# Nanobody design against a Vagococcus zinc ribbon protein

A tryptophan on a helix is the landmark of this site on the putative zinc ribbon domain-containing protein from Vagococcus salmoninarum. The binder was a 117-residue nanobody, numbered sequentially rather than by an antibody scheme. The structures and the effects of every substitution were computed, not measured.

Target sequence: MDKNCQSCGMPLIKKGQSQQGTEKDQSLSWHFCHLCYLDGAFCAPEMTMEEMLTIGKVGIQESNNHPLVKKLMIWGYPFQLKKLKRWQA

Starting nanobody: EVQLVESGGGLVQPGGSLRLSCAASGGTSSSSITGWFRQAPGKEREFVAAINHDGGDTAYADSVKGRFTISADNSKNTAYLQMNSLKPEDTAVYYCAKFGIFGDPDWGQGTLVTVSS

The predicted pose of the binder on its target:
């Protein structure tokens, strides 16, 4: 199982709780979270990587991290997002 | 869990050079981002430099631009900070951290750099 959602980057296990999405047979996804992927399909299949970047940066800014850490996470997000399975060609 | 170990700190005269290493071990991380931070006694931790291991993209604090160079050796899971033209103001404990997309960074325990005559 991947540690992070291969669509948005959020952890698939957060504080011991599954964040996994579902496959068509309702088994838990090994790759994607419930915010991105349900019933074997992406929730927003036409979303661009640029739109995901905008959403993810907002999520990082709203997290409970030191401002210096947040700035660096936001700087790094485009580099890390483009490596995720959903966004690779 | 990834473990980070800094090394290469020590005592150096003003104008001297040191190279710090940040070696990652103990697990697989999807993070491609390593950052260096420093904290002098009585001061807040500050950003020094960062690198994207995959593309070589870098960022530097203004106070170190032109003097410090960050680099990575992906075959060794190691990031380096080459520090040239060192000044007494660079005296600090230097920390490396690996950044995921979300969640808390993984931090090293730090290495002391003292720049003094």
């Amino acid at each position: 199982m991947d540690k992070n959602c291969q669509s948005c980057g959020m952890p698939l296990i957060k504080k011991g709780q599954s964040q996994q999405g579902t496959e068509k047979d309702q088994s838990l996804s090994w790759h994607f979270c419930h915010l991105c992927y349900l019933d074997g399909a992406f929730c927003a299949p036409e979303m661009t990587m640029e739109e995901m970047l905008t959403i993810g940066k907002v999520g990082i800014q709203e997290s409970n991290n030191h401002p210096l850490v947040k700035k660096l996470m936001i700087w790094g997000y485009p580099f890390q997002l483009k490596k995720l399975k959903r966004w690779q060609a | 869990e990834v473990q980070l170990v800094e090394s290469g700190g020590g005592l150096v005269q003003p104008g001297g050079s040191l190279r710090l290493s940040c070696a990652a071990s103990g697990g697989t991380s999807s993070s491609s981002i390593t950052g260096w931070f420093r904290q002098a006694p009585g001061k807040e931790r500050e950003f020094v430099a960062a690198i994207n291991h995959d593309g070589g993209d870098t960022a530097y604090a203004d106070s170190v631009k032109g003097r410090f160079t960050i680099s990575a050796d992906n075959s060794k899971n190691t990031a380096y900070l080459q520090m040239n033209s060192l000044k007494p103001e660079d005296t600090a404990v230097y920390y490396c951290a690996k950044f995921g997309i979300f969640g808390d960074p993984d931090w090293g325990q730090g290495t002391l750099v003292t720049v003094s005559s």

In the starting design, which was the first lead, CDR1 and CDR2 lay against target W75, F79 and Q80, with binder D54 forming a salt bridge to target K83. Framework phenylalanines covered target L72. CDR3 stretched from target V69 and M73 to the loop carrying G9 and M10.

## 1. G100I and I101Y

With G100I and I101Y in place, predicted binding was about the same as for the current lead, which was kept. In CDR3, I100 only grazed the target, as glycine had. Y101 retained the isoleucine's contacts with target G9, Y77, Q80 and L84, adding N4 and a backbone hydrogen bond to Q80, for no net benefit.

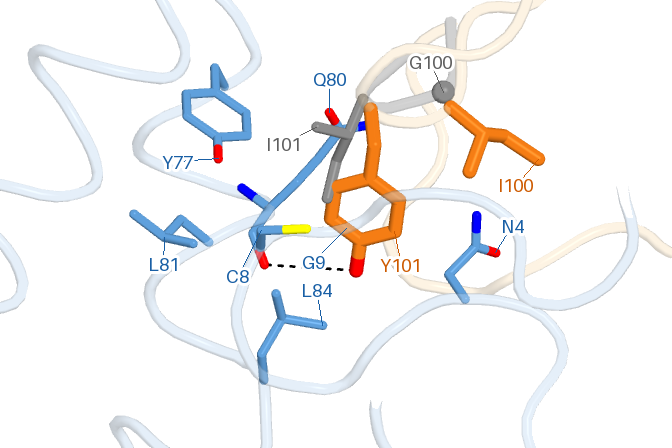
G100I and I101Y near target N4, Y77 and Q80, with old side chains in gray, new ones in orange and target residues in blue. Here and below, any dashes link polar atoms that lie close in one sampled model; the discussion ignores those that don't recur across predictions.

## 2. S32T and N52R

S32T with N52R seemed to hurt predicted binding, and neither was kept. T32 in CDR1 gained a hydrogen bond to target Q80, and R52 in CDR2 gained one to the backbone of target W75. However, binder I33 lost Q80, A50 lost W75 and T28 lost its bond to target K3. The long arginine may have crowded its neighbors.

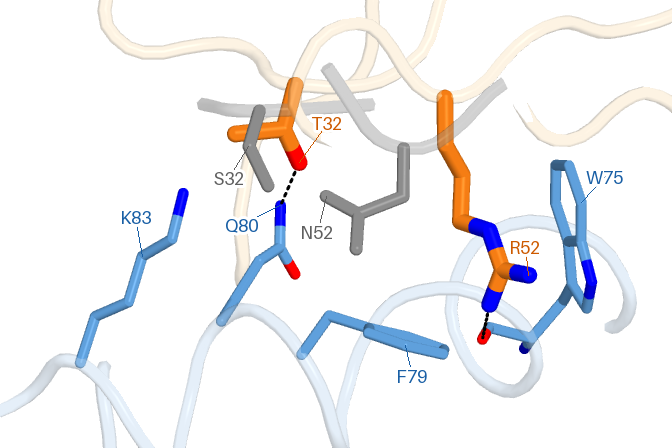
S32T and N52R beside target W75, F79 and Q80.

## 3. F99W

The modelled interface with F99W was likely worse than the current lead's. Phenylalanine had rested against target V69, L72 and M73 and made a backbone hydrogen bond to Q80. Tryptophan held only L72 and M73, suggesting that the larger ring fitted this hydrophobic patch poorly.

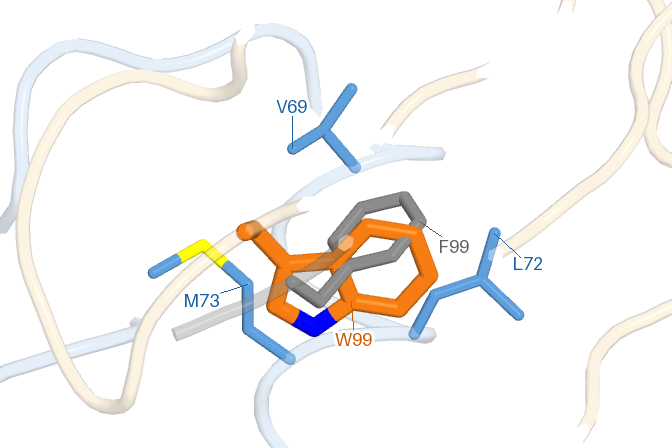
F99W against target V69, L72 and M73.

## 4. S31N and N52I

With S31N and N52I, binding was predicted to be essentially unchanged, so the lead stood. N31 made a backbone hydrogen bond to target Q80, which serine had only brushed, and I52 touched target W75 as well as F79. Binder I33 lost W75 and G76, so gains and losses may have cancelled.

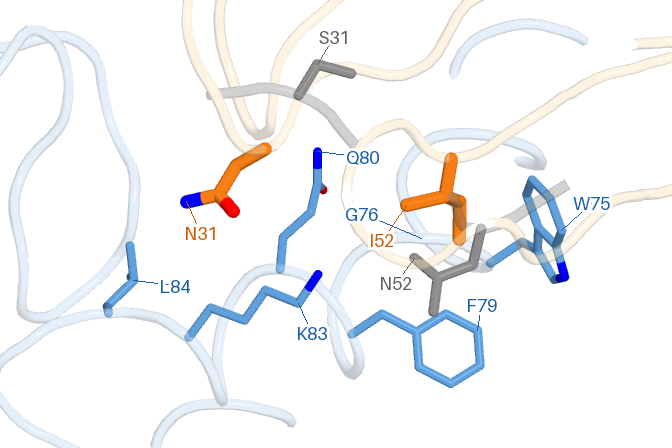
S31N and N52I near target W75, F79 and Q80.

## 5. D57E and F102L

D57E with F102L seemed to help predicted binding, and this variant became the current lead. The longer E57 in CDR2 reached target W75 in addition to F79. At position 102, leucine kept target G9, M10 and I60, gave up G59, and picked up C8, G56 and Y77. A branched side chain may enter this recess between loop and helices more easily than a flat ring, though this variant could not divide the credit.

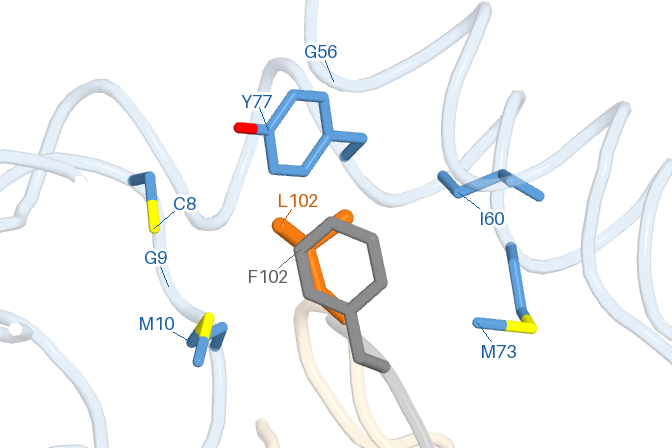
F102L among target C8, G9, M10, G56, I60 and Y77.

## 6. I33G and A59M

The computed interface with I33G and A59M was likely poorer than the current lead's. I33 had covered target W75, G76 and Q80, whereas glycine made no lasting contact. M59 merely touched W75, as alanine had. Losing the hydrophobic cover over the target helix was the more plausible cost.

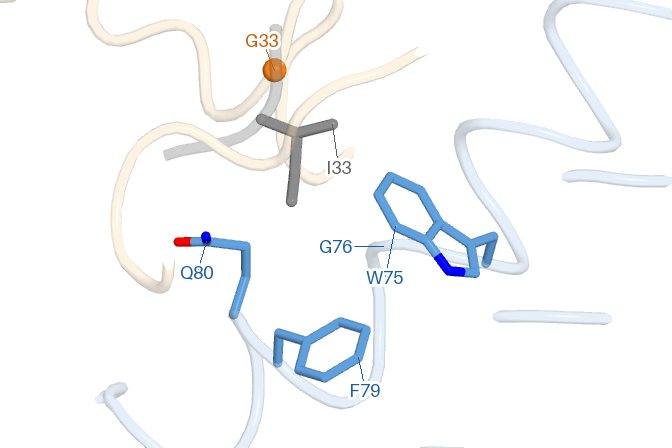
I33G opposite target W75, G76 and Q80.

## 7. E57W and I101Y

With E57W and I101Y in place, predicted binding was far weaker than for the current lead. W57 met the same target rings as glutamate, W75 and F79, while binder A50 lost W75. Y101 shifted toward target C8, G56 and I60, into the recess used by binder L102. Tyrosine had been tolerated in variant 1, so either W57 or the changed surroundings may have been responsible.

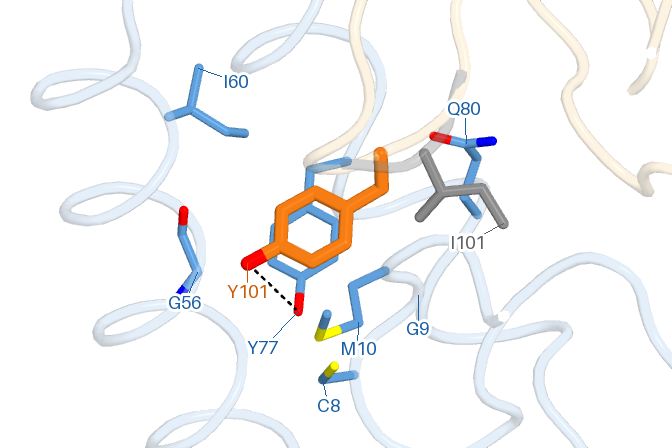
I101Y near target C8, G56, I60 and Y77.

## 8. G100Y

G100Y appeared to improve predicted binding and was carried forward. Glycine had only skimmed target M73 and Q80. Y100 made a backbone hydrogen bond to target N4, and binder L102 gained a backbone-to-backbone bond with target G9, although S32 lost a bond to Q80. The benefit may have come from a better-seated CDR3 backbone rather than from contacts made by the ring.

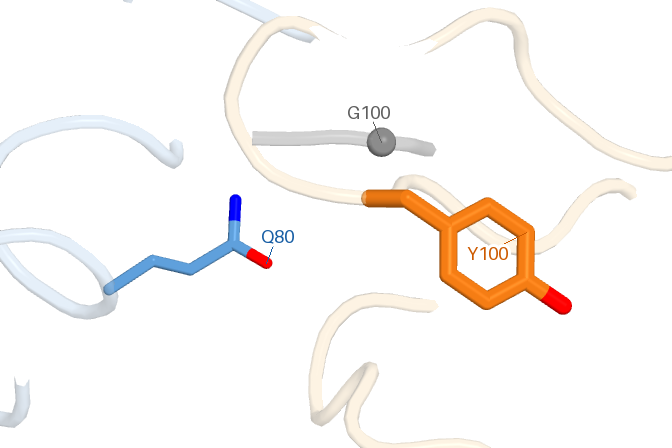
G100Y beside target Q80.

## 9. I33V and F99I

The modelled interface with I33V and F99I was likely much worse than the current lead's. The shorter V33 lost target G76, and I99 lost target V69 while gaining a backbone hydrogen bond to Q80. CDR3 also gave up its new bonds to target N4 and G9, hinting that the loop had shifted.

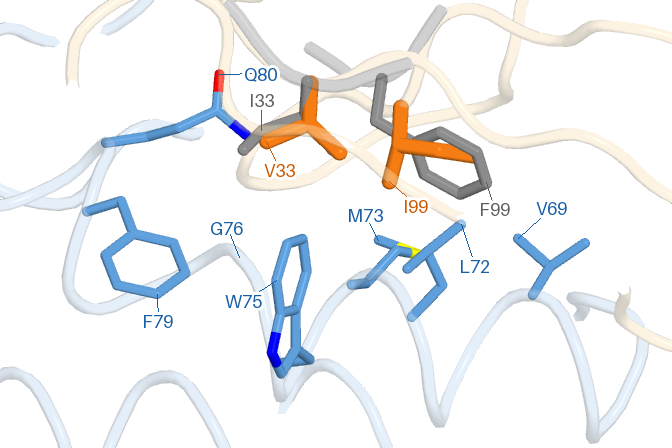
I33V and F99I along target V69, L72, M73, W75 and G76.

## 10. D54E

With D54E in place, binding was expected to be weaker than for the current lead. Glutamate preserved the salt bridge to target K83 but not aspartate's close packing against it, and binder Y100 lost its bond to target N4. Side-chain length apparently mattered as well as charge.

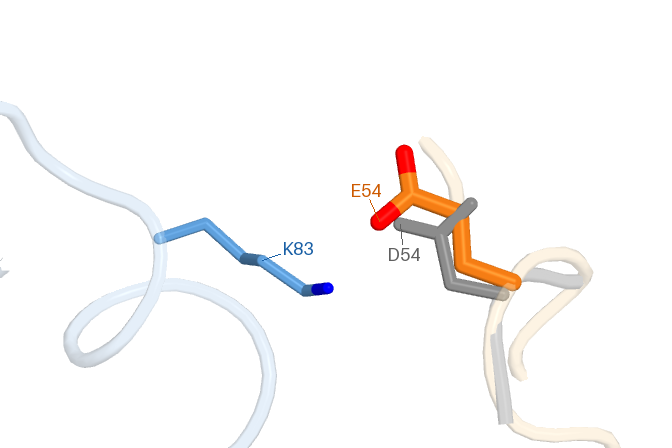
D54E facing target K83.

## 11. N52D

N52D seemed to hurt predicted binding severely. Aspartate touched target F79 just as asparagine had, while binder Y100 lost its bond to target N4 and L102 lost target C8. The local contact did not explain the drop. A negative charge beside an aromatic face, near the binder's acidic D54 and E57, may have been costly.

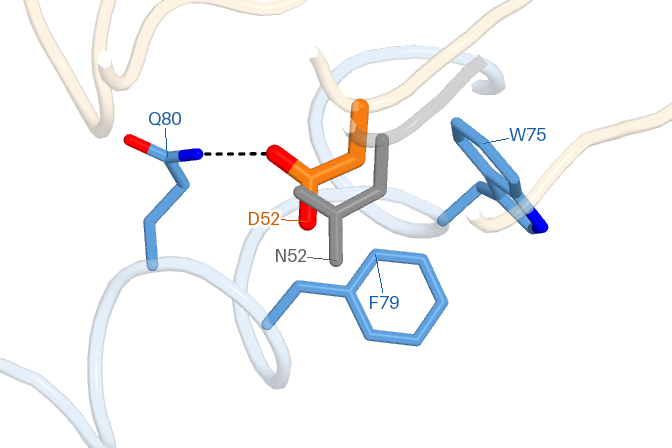
N52D near target W75, F79 and Q80.

## 12. F99M and G103A

The computed interface with F99M and G103A was likely far poorer than the current lead's. M99 held target V69 and L72 but lost M73. A103, like glycine, scarcely met the target, yet binder Y100 and I101 lost target N4 and L102 lost C8. The added methyl may have disturbed the CDR3 turn, but its effect was not isolated.

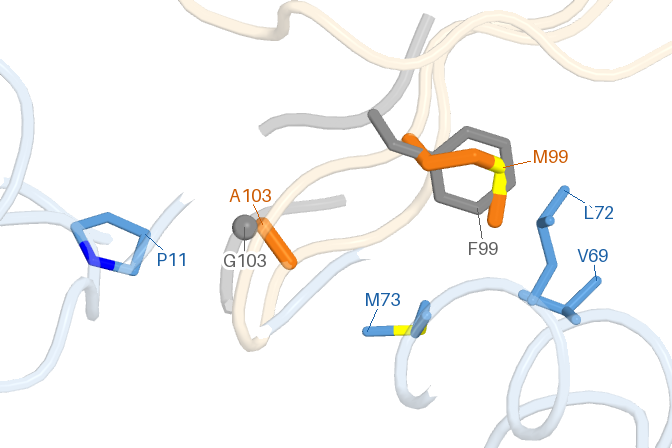
F99M and G103A near target P11, V69, L72 and M73.

## 13. I101T and L102F

With I101T and L102F, predicted binding fell far below that of the current lead. T101 hydrogen-bonded to target Q80 but lost N4 and L84. F102 lost target C8, Y77 and the backbone bond to G9. One new polar contact apparently could not offset the reduced packing at the CDR3 tip.

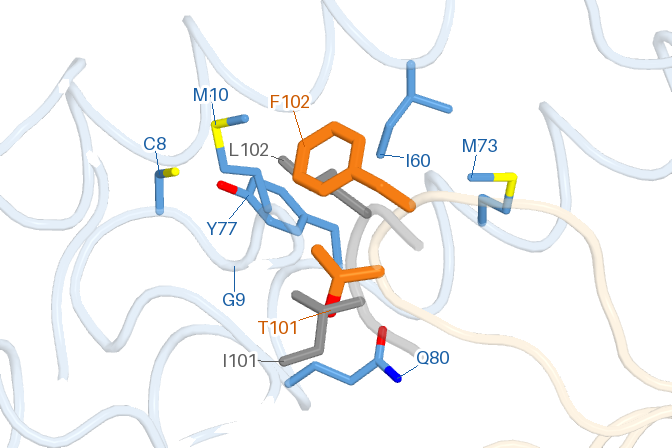
I101T and L102F near target C8, G9, M10, Y77 and Q80.

## 14. F99H and Y100S

F99H with Y100S appeared to weaken predicted binding. H99 kept target L72 and M73 but not V69, and S100 still offered a hydrogen bond to target N4. The contacts changed too little to show whether the polar histidine ring or the missing tyrosine was the cause.

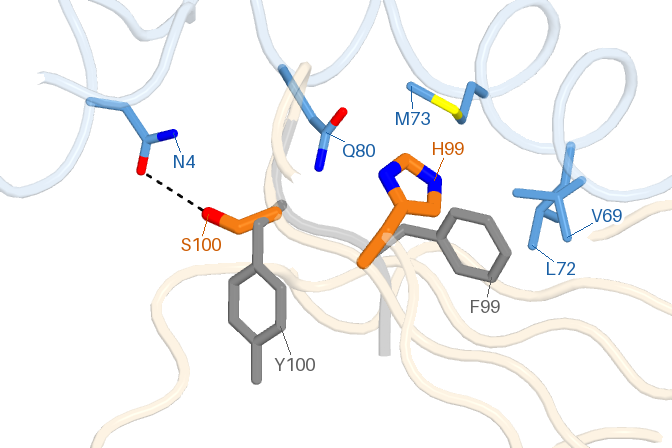
F99H and Y100S near target N4, V69, L72 and M73.

## 15. F99T and I101V

The modelled interface with F99T and I101V was likely better, and this variant became the current lead. T99 kept target L72 and M73, V101 kept N4, G9, Y77 and Q80, and both gained backbone hydrogen bonds to Q80. Binder Y100 traded its bond to N4 for packing against N4 and Q80.

The two smaller side chains may together have let CDR3 settle closer. Contacts with target V69 and L84 were given up, so losing V69 was probably not enough to explain the earlier declines at position 99.

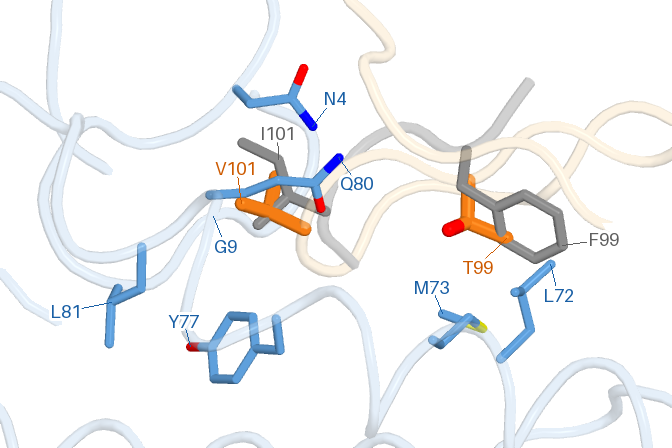
F99T and I101V near target L72, M73, Y77 and Q80.

## 16. L102F

With L102F alone, predicted binding was far weaker than for the current lead. Phenylalanine touched target M10, G59 and I60 but lost C8, G9, G56 and Y77, along with the backbone bond to G9. This isolated a preference for leucine and suggested that the ring could not sit as deeply in the recess.

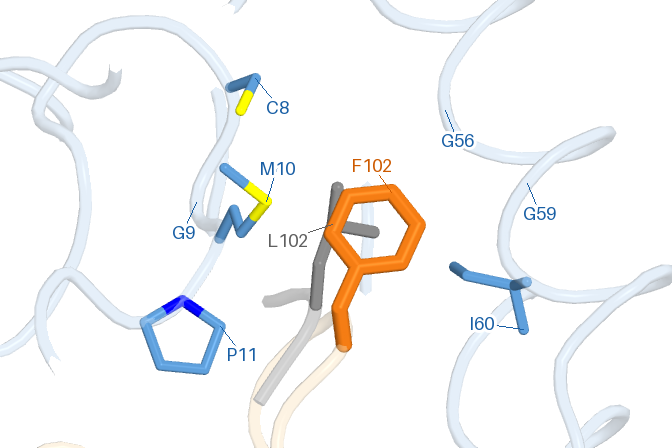
L102F among target C8, G9, M10, G56, G59 and I60.

## 17. S32R and T99S

S32R with T99S seemed to reduce predicted binding. R32 only grazed target Q80, as serine had. S99 kept the backbone bond to Q80 but lost target L72 and M73. Threonine's methyl group probably supplied that packing, although a cost from arginine could not be excluded.

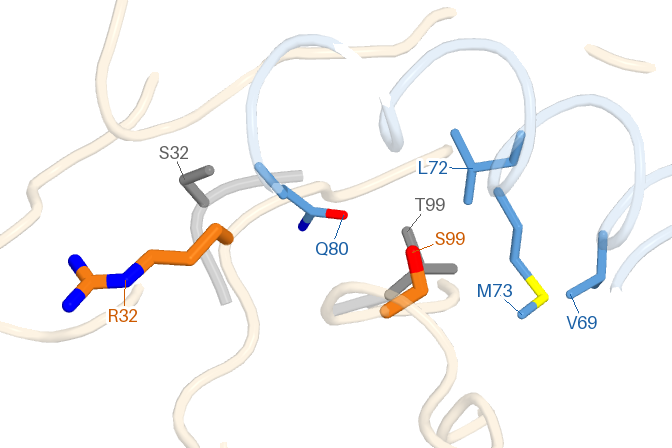
S32R and T99S near target L72, M73 and Q80.

## 18. L102H

The computed interface with L102H was likely much worse than the current lead's. Of leucine's partners, histidine retained only target M10, and the backbone bond to G9 disappeared. A flat, polar ring appeared ill suited to this largely nonpolar recess.

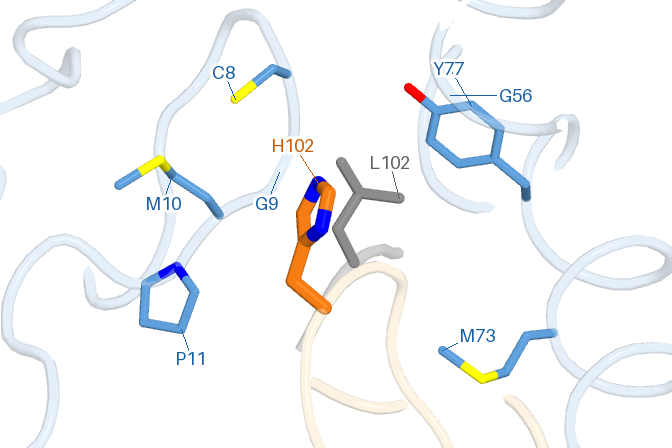
L102H near target C8, G9, M10, G56 and Y77.

## 19. T99D and L102F

With T99D and L102F in place, binding was predicted to be far weaker than for the current lead. D99 hydrogen-bonded to target Q80 but put a charge against L72 and M73. F102 again lost target C8, G9 and Y77, and binder Y100 and V101 lost target N4. Since L102F alone had caused a large drop, the aspartate's share was unclear.

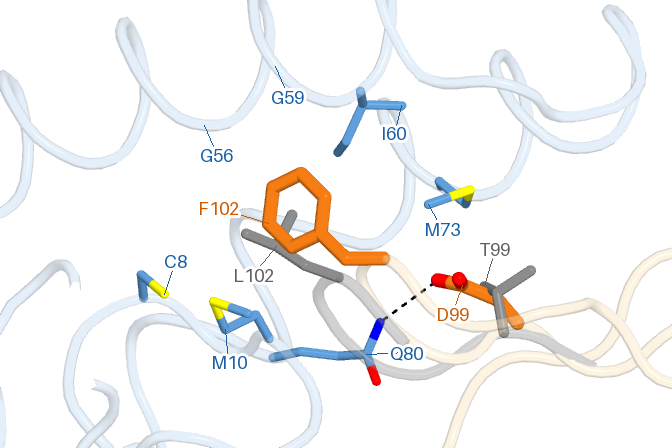
T99D and L102F near target C8, M10, I60, M73 and Q80.

## What the target wants

Variant 15 was the best overall, carrying D57E, F99T, G100Y, I101V and F102L. Its interface was modelled with confidence, and its predicted binding was far better than the starting design's.

Final nanobody: EVQLVESGGGLVQPGGSLRLSCAASGGTSSSSITGWFRQAPGKEREFVAAINHDGGETAYADSVKGRFTISADNSKNTAYLQMNSLKPEDTAVYYCAKTYVLGDPDWGQGTLVTVSS

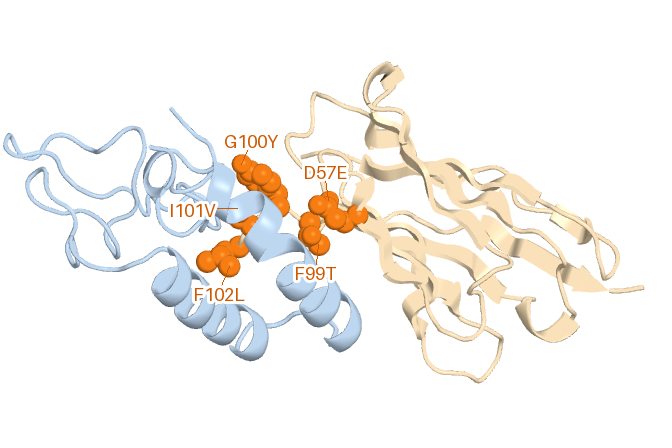
The final complex, with the target in pale blue, the binder in pale orange and side chains that differ from the start as orange spheres.

The predictions favored a close-fitting CDR3. The clearest preference was for leucine at binder position 102, filling the recess of target C8, G9, M10, G56, I60 and Y77 and pairing with the G9 backbone. Compact T99 and V101 were favored as a pair, covering target L72, M73 and Y77 and making backbone bonds to Q80. Between them, tyrosine at 100 was preferred to glycine.

Along the helix bearing target W75, the predictions favored keeping hydrophobic I33, a neutral residue at 52 against target F79, and the short acidic D54 beside target K83. E57 spanned W75 and F79, though its benefit was never isolated.

The substitutions to avoid were phenylalanine or histidine at 102, tryptophan at 99, aspartate at 52 and glutamate at 54, each of which lowered predicted binding on its own. Shortening I33 and replacing G103 were also suspect, but were tried only alongside other changes.